Mutating a minibinder against a fungal thioredoxin

The target is a thioredoxin from Agaricomycetes, and the starting design is an 86-residue minibinder with two helices joined by an acidic loop.

Target sequence: MTVTVISSLEQFHEVINGDKPVIIDFWATWCGPCKVISPIFEKLAEQFPDAGYYKVDVDEQNEIAQEVSVRAMPTFMAFKNGQKVKEVVGANPSGLQTLISSVTTPSQ

Starting design: EKLSRRERRRREAILLLRQLFRRAQYFANTFQVFLELKKNNDDDDDDGDDDDDDDDEWDREFLEYAVDFLRSMKEKLSKVIRLLKQ

Modelled complex:
Amino acid sequence: MTVTVISSLEQFHEVINGDKPVIIDFWATWCGPCKVISPIFEKLAEQFPDAGYYKVDVDEQNEIAQEVSVRAMPTFMAFKNGQKVKEVVGANPSGLQTLISSVTTPSQ
Amino acid sequence: EKLSRRERRRREAILLLRQLFRRAQYFANTFQVFLELKKNNDDDDDDGDDDDDDDDEWDREFLEYAVDFLRSMKEKLSKVIRLLKQ
């Protein structure tokens, strides 16, 4: 169990300003594809442990979703030092793996 | 302090309407992304053995959830209309 729920805007800001990359799953309960890709996200989180992994329910955390401009679900965003550096929109397992590996692998 | 029944219903209807529109926008954008991803998958599948239909578990589950979501939206919209007509 490596994916943590973000429960407030304050927690969101603490998490993204931490000392390692953070990957956040923006999802909604009515979003079937969100639930289908979730196990894949969990597996990737175990495979790439050098990042923090979190999820945000956009209906419960509308302020977070607006701040980062979520438009569709699922959206995965990678943050470094409080800044969004990459995102993948839609249930795209290969894109998600590429996003995670790119921020957890040293730049060439 | 003293909120009339009409005022409480109006506030509830406005809140529901705002939630409805926000969810509908997310859903429409999500559905558009889903259709784009499916189109790309069909182009990559060179063997009609996928049957070009919705054999992908993702496609079928998303479409079923889309219908259920729309039914839920219809129900909530009916509530908004009822609140506003009172």

The design begins without a dependable placement on the target. All structures and outcomes here are computed predictions, and none has been measured in a lab. Mutations always refer to the binder, and each mutant is built on the best design so far and compared with it.

1. Y26->W and T30->F enlarge two side chains on helix 1, while F69->N removes a ring from helix 2. None of the old residues has reliable contacts. The predicted verdict is reduced binding. The mutant also lacks a trustworthy pose, so contacts cannot explain the drop.

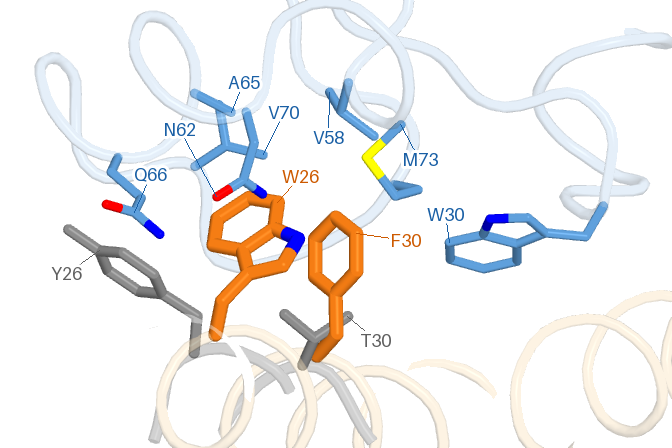
Y26->W and T30->F near target W30, N62 and M73, with the old binder laid onto the new pose, old side chains in gray, new ones in orange and target residues in blue. Dashes in these pictures mark polar contacts in a single prediction; a bond that most other predictions lack is treated as absent in the text.

2. R23->Q and E61->S each remove a charge, one per helix, at positions with no known partners. Under these mutations, the modelled affinity hardly moves. The placement stays uncertain, and the starting design is retained.

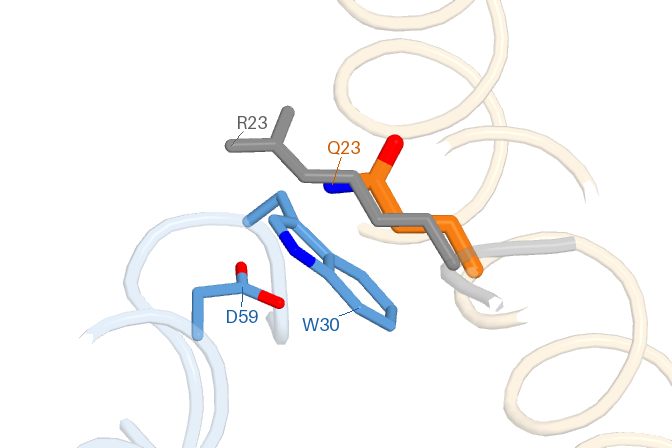
R23->Q with target W30 and D59.

3. F27->W and T30->M add bulk to helix 1, whose contacts are still undefined. Of the starting design and this mutant, neither is predicted to be the better binder. No clear pose emerges, and the mutations are set aside.

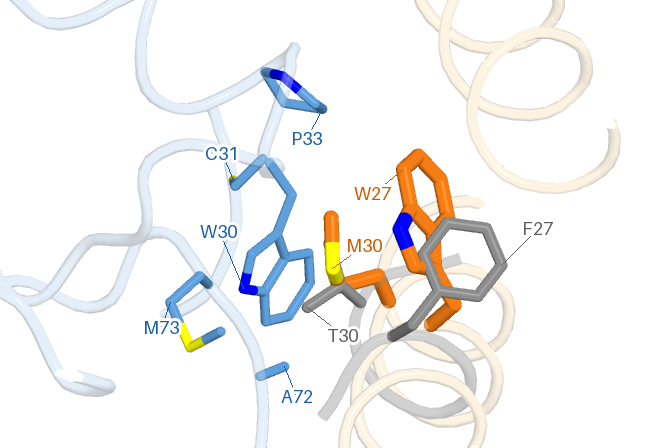
T30->M and F27->W near target W30, P33 and M73.

4. R22->E reverses a charge, T30->W adds a large ring and F69->Y adds a hydroxyl, again with no earlier contacts to go on. Computationally, this mutant binds less well than the starting design. It has no reliable placement from which to read a cause.

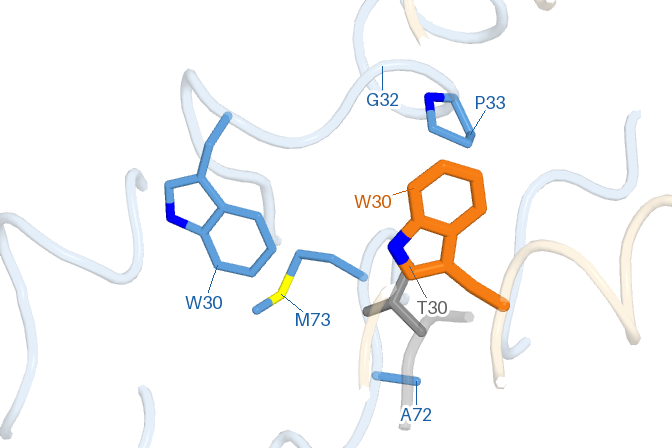
T30->W with target W30, P33 and M73.

5. F27->H makes a ring more polar and T30->I removes a hydroxyl, both on the unplaced helix 1. The pair is likely a setback for predicted binding. The interface remains unresolved, and the starting design stands.

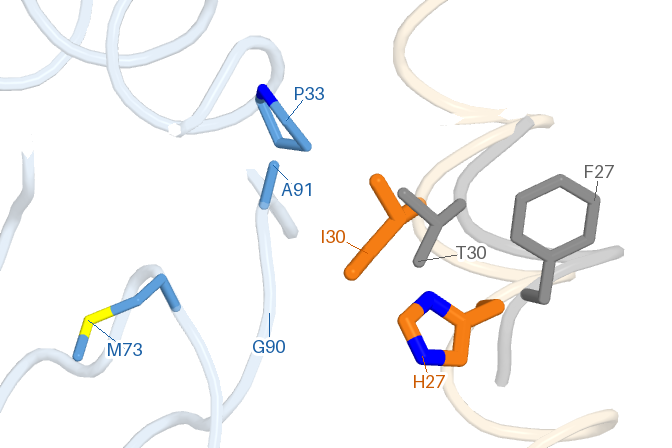
T30->I and F27->H near target P33, M73 and G90, with the old binder laid onto the new pose.

6. Y26->R and Y65->T replace one tyrosine on each helix, neither with established contacts. The predicted verdict is improved binding, and both mutations carry forward. The binder now has a defined pose. R26 hydrogen-bonds to target N62 and the V70 backbone, and lies against target R71 and M73. T65 rests on target W30 and hydrogen-bonds to the target's G32 backbone. Arginine's reach and threonine's compactness plausibly suit these two spots, though their contributions cannot be separated here.

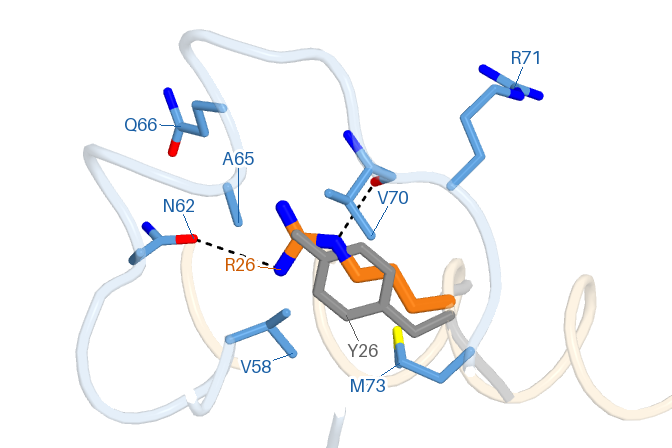
Y26->R among target N62, V70, R71 and M73.

7. R26->H shortens that arginine, T30->I replaces a threonine that meets target W30 and hydrogen-bonds to the M73 backbone, and S72->D alters a residue grazing target W30. Under these mutations, the predicted affinity falls sharply. The defined pose disappears. Histidine lacks arginine's reach and isoleucine has no hydroxyl, so lost hydrogen bonds are a reasonable suspect.

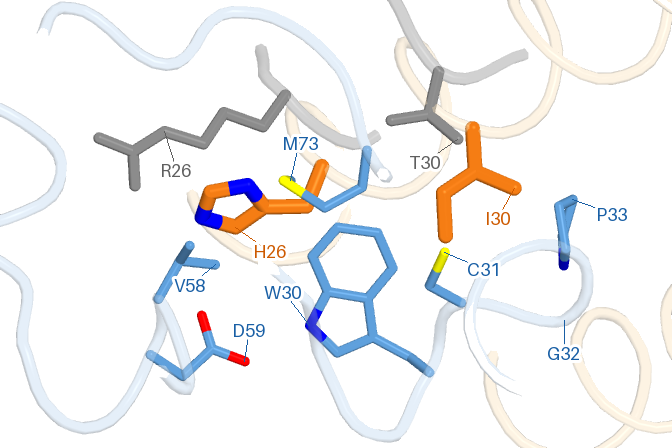
R26->H and T30->I near target W30, D59 and M73.

8. D68->S and F69->L shrink two helix 2 residues that both lean on target W30. Of this mutant and the best design so far, the better predicted binder is the latter. The mutant can no longer be placed reliably, perhaps because the smaller side chains leave the target's tryptophan poorly enclosed.

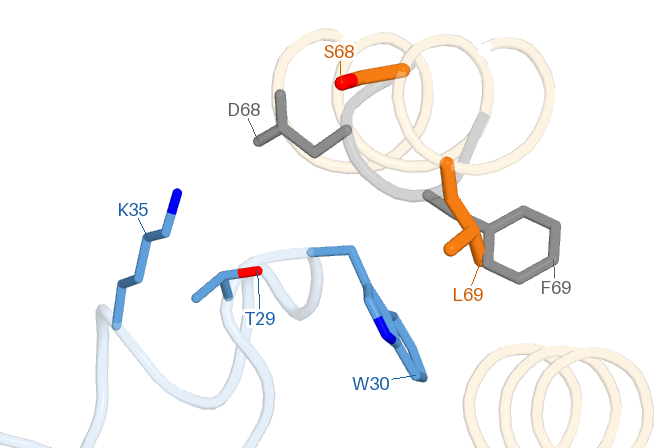
D68->S and F69->L with target T29, W30 and K35.

9. R22->V removes an arginine hydrogen-bonded to target Q66, L37->E changes a leucine that brushes target A91, and K76->H alters a position without a lasting contact. Computationally, the mutant binds more favorably than the best design so far, and all three mutations are kept. V22 only skims target N62 and Q66, E37 skims target G90 and A91, and H76 remains free. Binder R23 also loses its contact with target W30. These changes do not explain the gain.

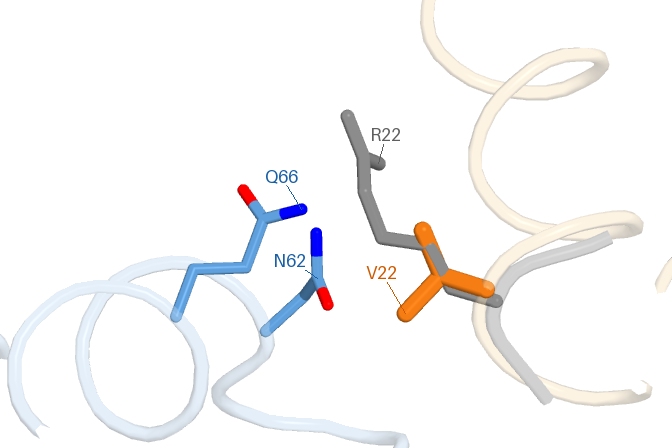
R22->V beside target N62 and Q66.

10. Q19->A trims a side chain resting on target N62. N29->Q lengthens one that sits against target R71 and A72 and hydrogen-bonds to the R71 backbone. The pair is predicted to be a setback. A19 hardly reaches its old partner, while Q29 keeps the packing but loses the hydrogen bond. The extra methylene may push the amide out of position, although either loss could matter.

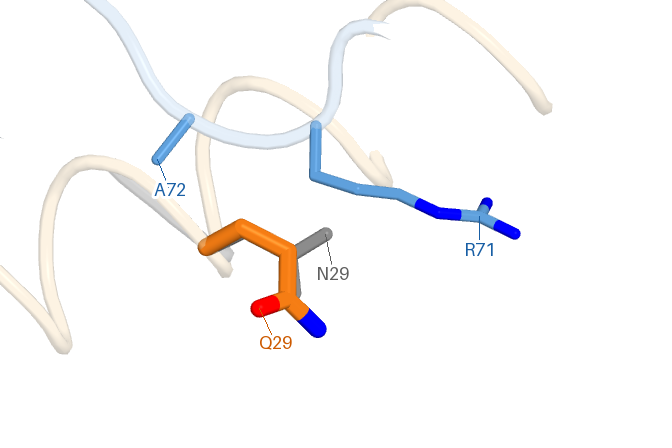
N29->Q with target R71 and A72.

11. L15->R and E61->L change two residues with no consistent target contact. The computed verdict is improved binding, and both are adopted. R15 still has no partner, but L61 now nestles against target G32, P33 and V36. Covering this nonpolar patch with leucine is the likelier source of the gain, though it is not tested alone.

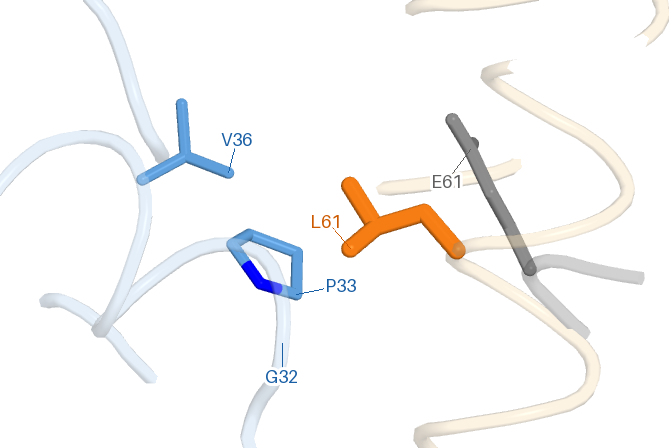
E61->L with target G32, P33 and V36.

12. V22->Q changes a light contact with target N62 and Q66. N29->R and T65->Y replace the residues hydrogen-bonded to the target backbone at R71 and G32, respectively. Under these mutations, the expected affinity drops steeply. No dependable pose survives. Both backbone sites may be too tight for large side chains, which fits the uncertain placement of every earlier design with Y65.

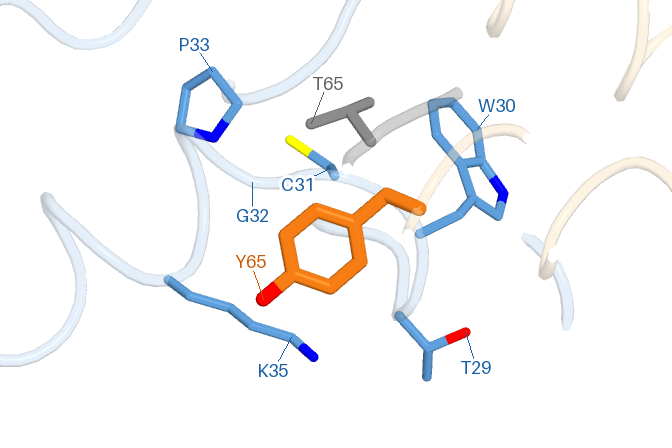
T65->Y near target W30, G32 and K35.

13. E37->Q neutralizes a residue grazing target G90 and A91. D68->W replaces an aspartate that lies against target W30 and forms a salt bridge with target K35. Of the two designs, the best so far is predicted to bind better. W68 still meets the target's tryptophan but cannot make the salt bridge. Q37 adds faint contacts with target V89 and N92, and binder V33 settles against target V89, apparently without making up for the lost charge pair.

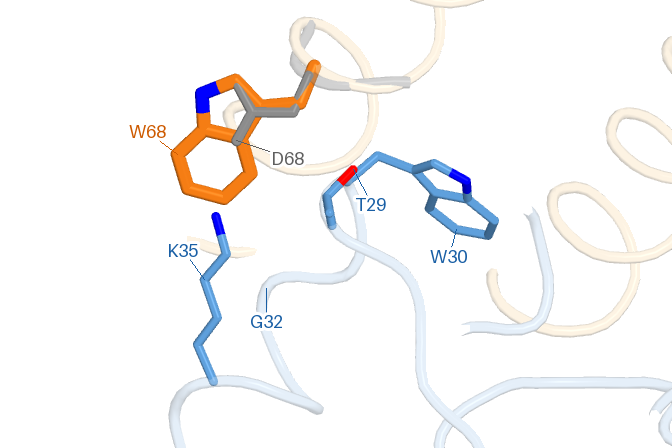
D68->W with target W30, G32 and K35.

14. V33->A shortens a residue lightly touching target A72, V89 and G90, and D68->Q swaps the salt-bridging aspartate for a neutral amide. Computationally, this mutant binds less favorably than the best design so far. A33 falls out of contact, and Q68 keeps target W30 but loses target K35. The missing salt bridge is again a plausible cause, though the smaller residue at 33 may contribute.

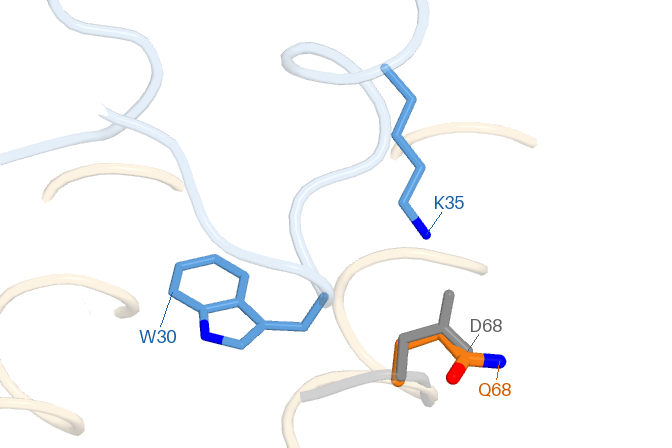
D68->Q with target W30 and K35.

15. R26->L replaces the arginine hydrogen-bonded to target N62 and V70, while D52->E lengthens a loop residue with no stable contact. This is likely a setback for modelled binding. L26 fits against target V70, R71 and M73 but makes neither hydrogen bond, and binder R23 loses its bond to the target's D59 backbone. E52 stays out of contact, which suggests that nonpolar packing alone cannot replace arginine at 26.

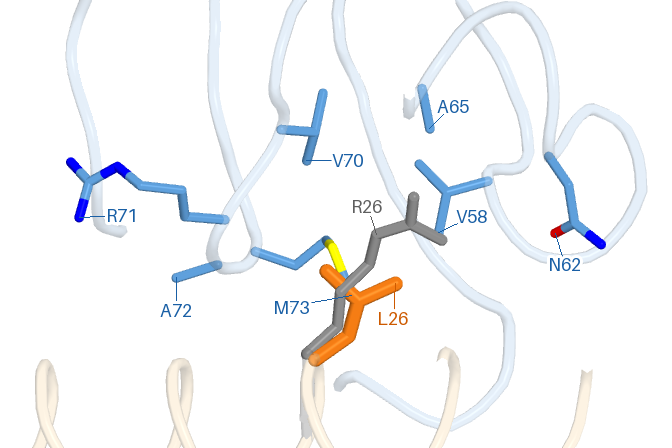
R26->L among target N62, V70, R71 and M73.

16. F34->M replaces a ring resting on target P33, and D53->E changes a helix 2 residue without a regular partner. The predicted verdict is improved binding, so both carry forward. M34 meets the same proline, and E53 gains no contact. Flexible methionine may fit the proline more closely, but the contacts alone do not show why the pair helps.

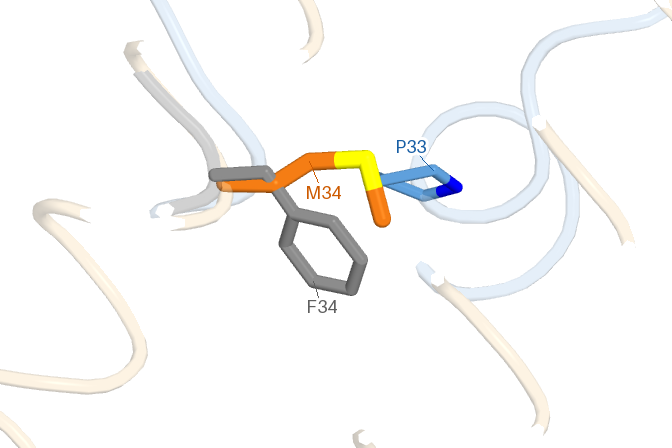
F34->M beside target P33.

17. D52->P in the loop and K79->R on helix 2 alter residues that do not steadily touch the target. Under these mutations, the predicted affinity stays about level. Neither new residue engages the target, which probably explains the result, and neither is kept.

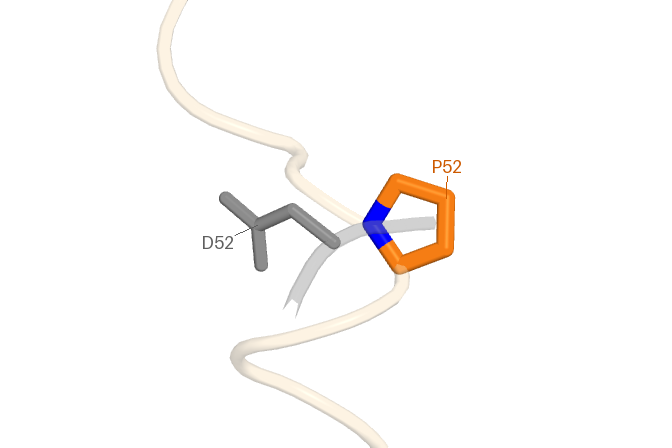
D52->P, with no target residue close enough to draw.

18. F27->I and T30->D change two residues lying against target W30, the second also hydrogen-bonded to the target's M73 backbone. Of this mutant and the best design so far, the latter is by far the better predicted binder. The pose becomes uncertain. Removing an aromatic neighbor of the tryptophan and burying a charge beside it could each be costly.

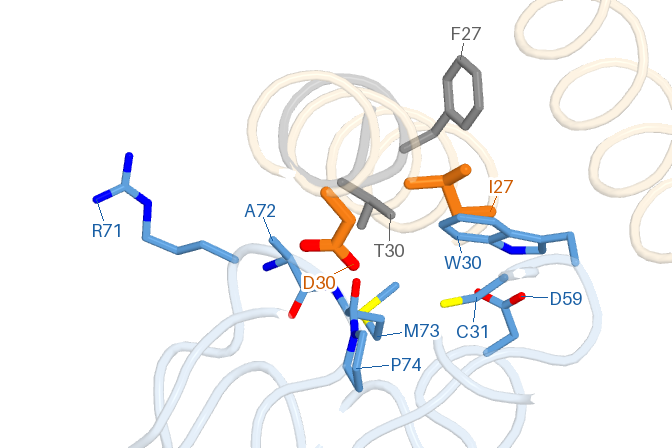
T30->D and F27->I near target W30, A72 and M73, with the mutant laid onto the earlier design's pose.

The best design overall is mutant 16, which has a confidently modelled interface and is predicted to bind far better than the start. It carries L15->R, R22->V, Y26->R, F34->M, L37->E, D53->E, E61->L, Y65->T and K76->H.

Final design: EKLSRRERRRREAIRLLRQLFVRAQRFANTFQVMLEEKKNNDDDDDDGDDDDEDDDEWDRLFLETAVDFLRSMKEHLSKVIRLLKQ

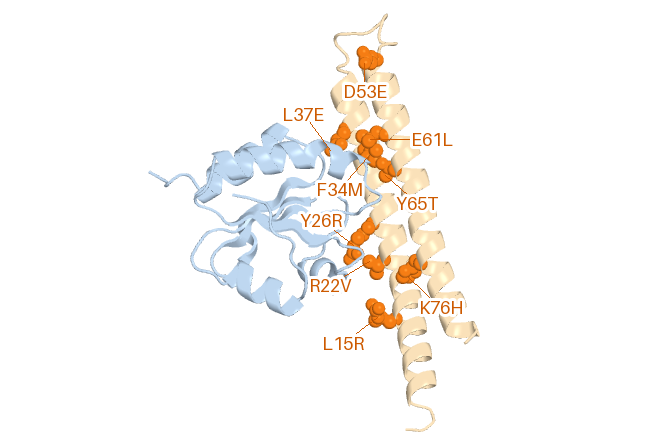
The final complex, with the target in pale blue, the binder in pale orange and side chains that differ from the start as orange spheres.

Against this thioredoxin, the predictions favor a binder that surrounds target W30 from both helices, using aromatic F27 and F69, compact T30 and T65, and D68. Next to that cluster, they favor nonpolar side chains: M34 on target P33, and L61 across target G32, P33 and V36.

The favored polar contacts often go to exposed target backbone. Binder T30 bonds to the backbone of target M73, T65 to G32, N29 to R71 and E37 to A91. A long arginine at 26 links target N62 with the V70 backbone, while binder Q19 also rests on N62. Two salt bridges complete the interface, from binder D68 to target K35 and from binder R23 to target D59.

The predictions argue against bulky residues at binder positions 29 and 65, loss of the negative charge at 68, replacement of R26 or T30, and smaller side chains in place of the rings at 27 and 69. Because every mutant combines mutations, these preferences are inferences. Their common thread is to add nonpolar contact while preserving the backbone hydrogen bonds and salt bridges around it.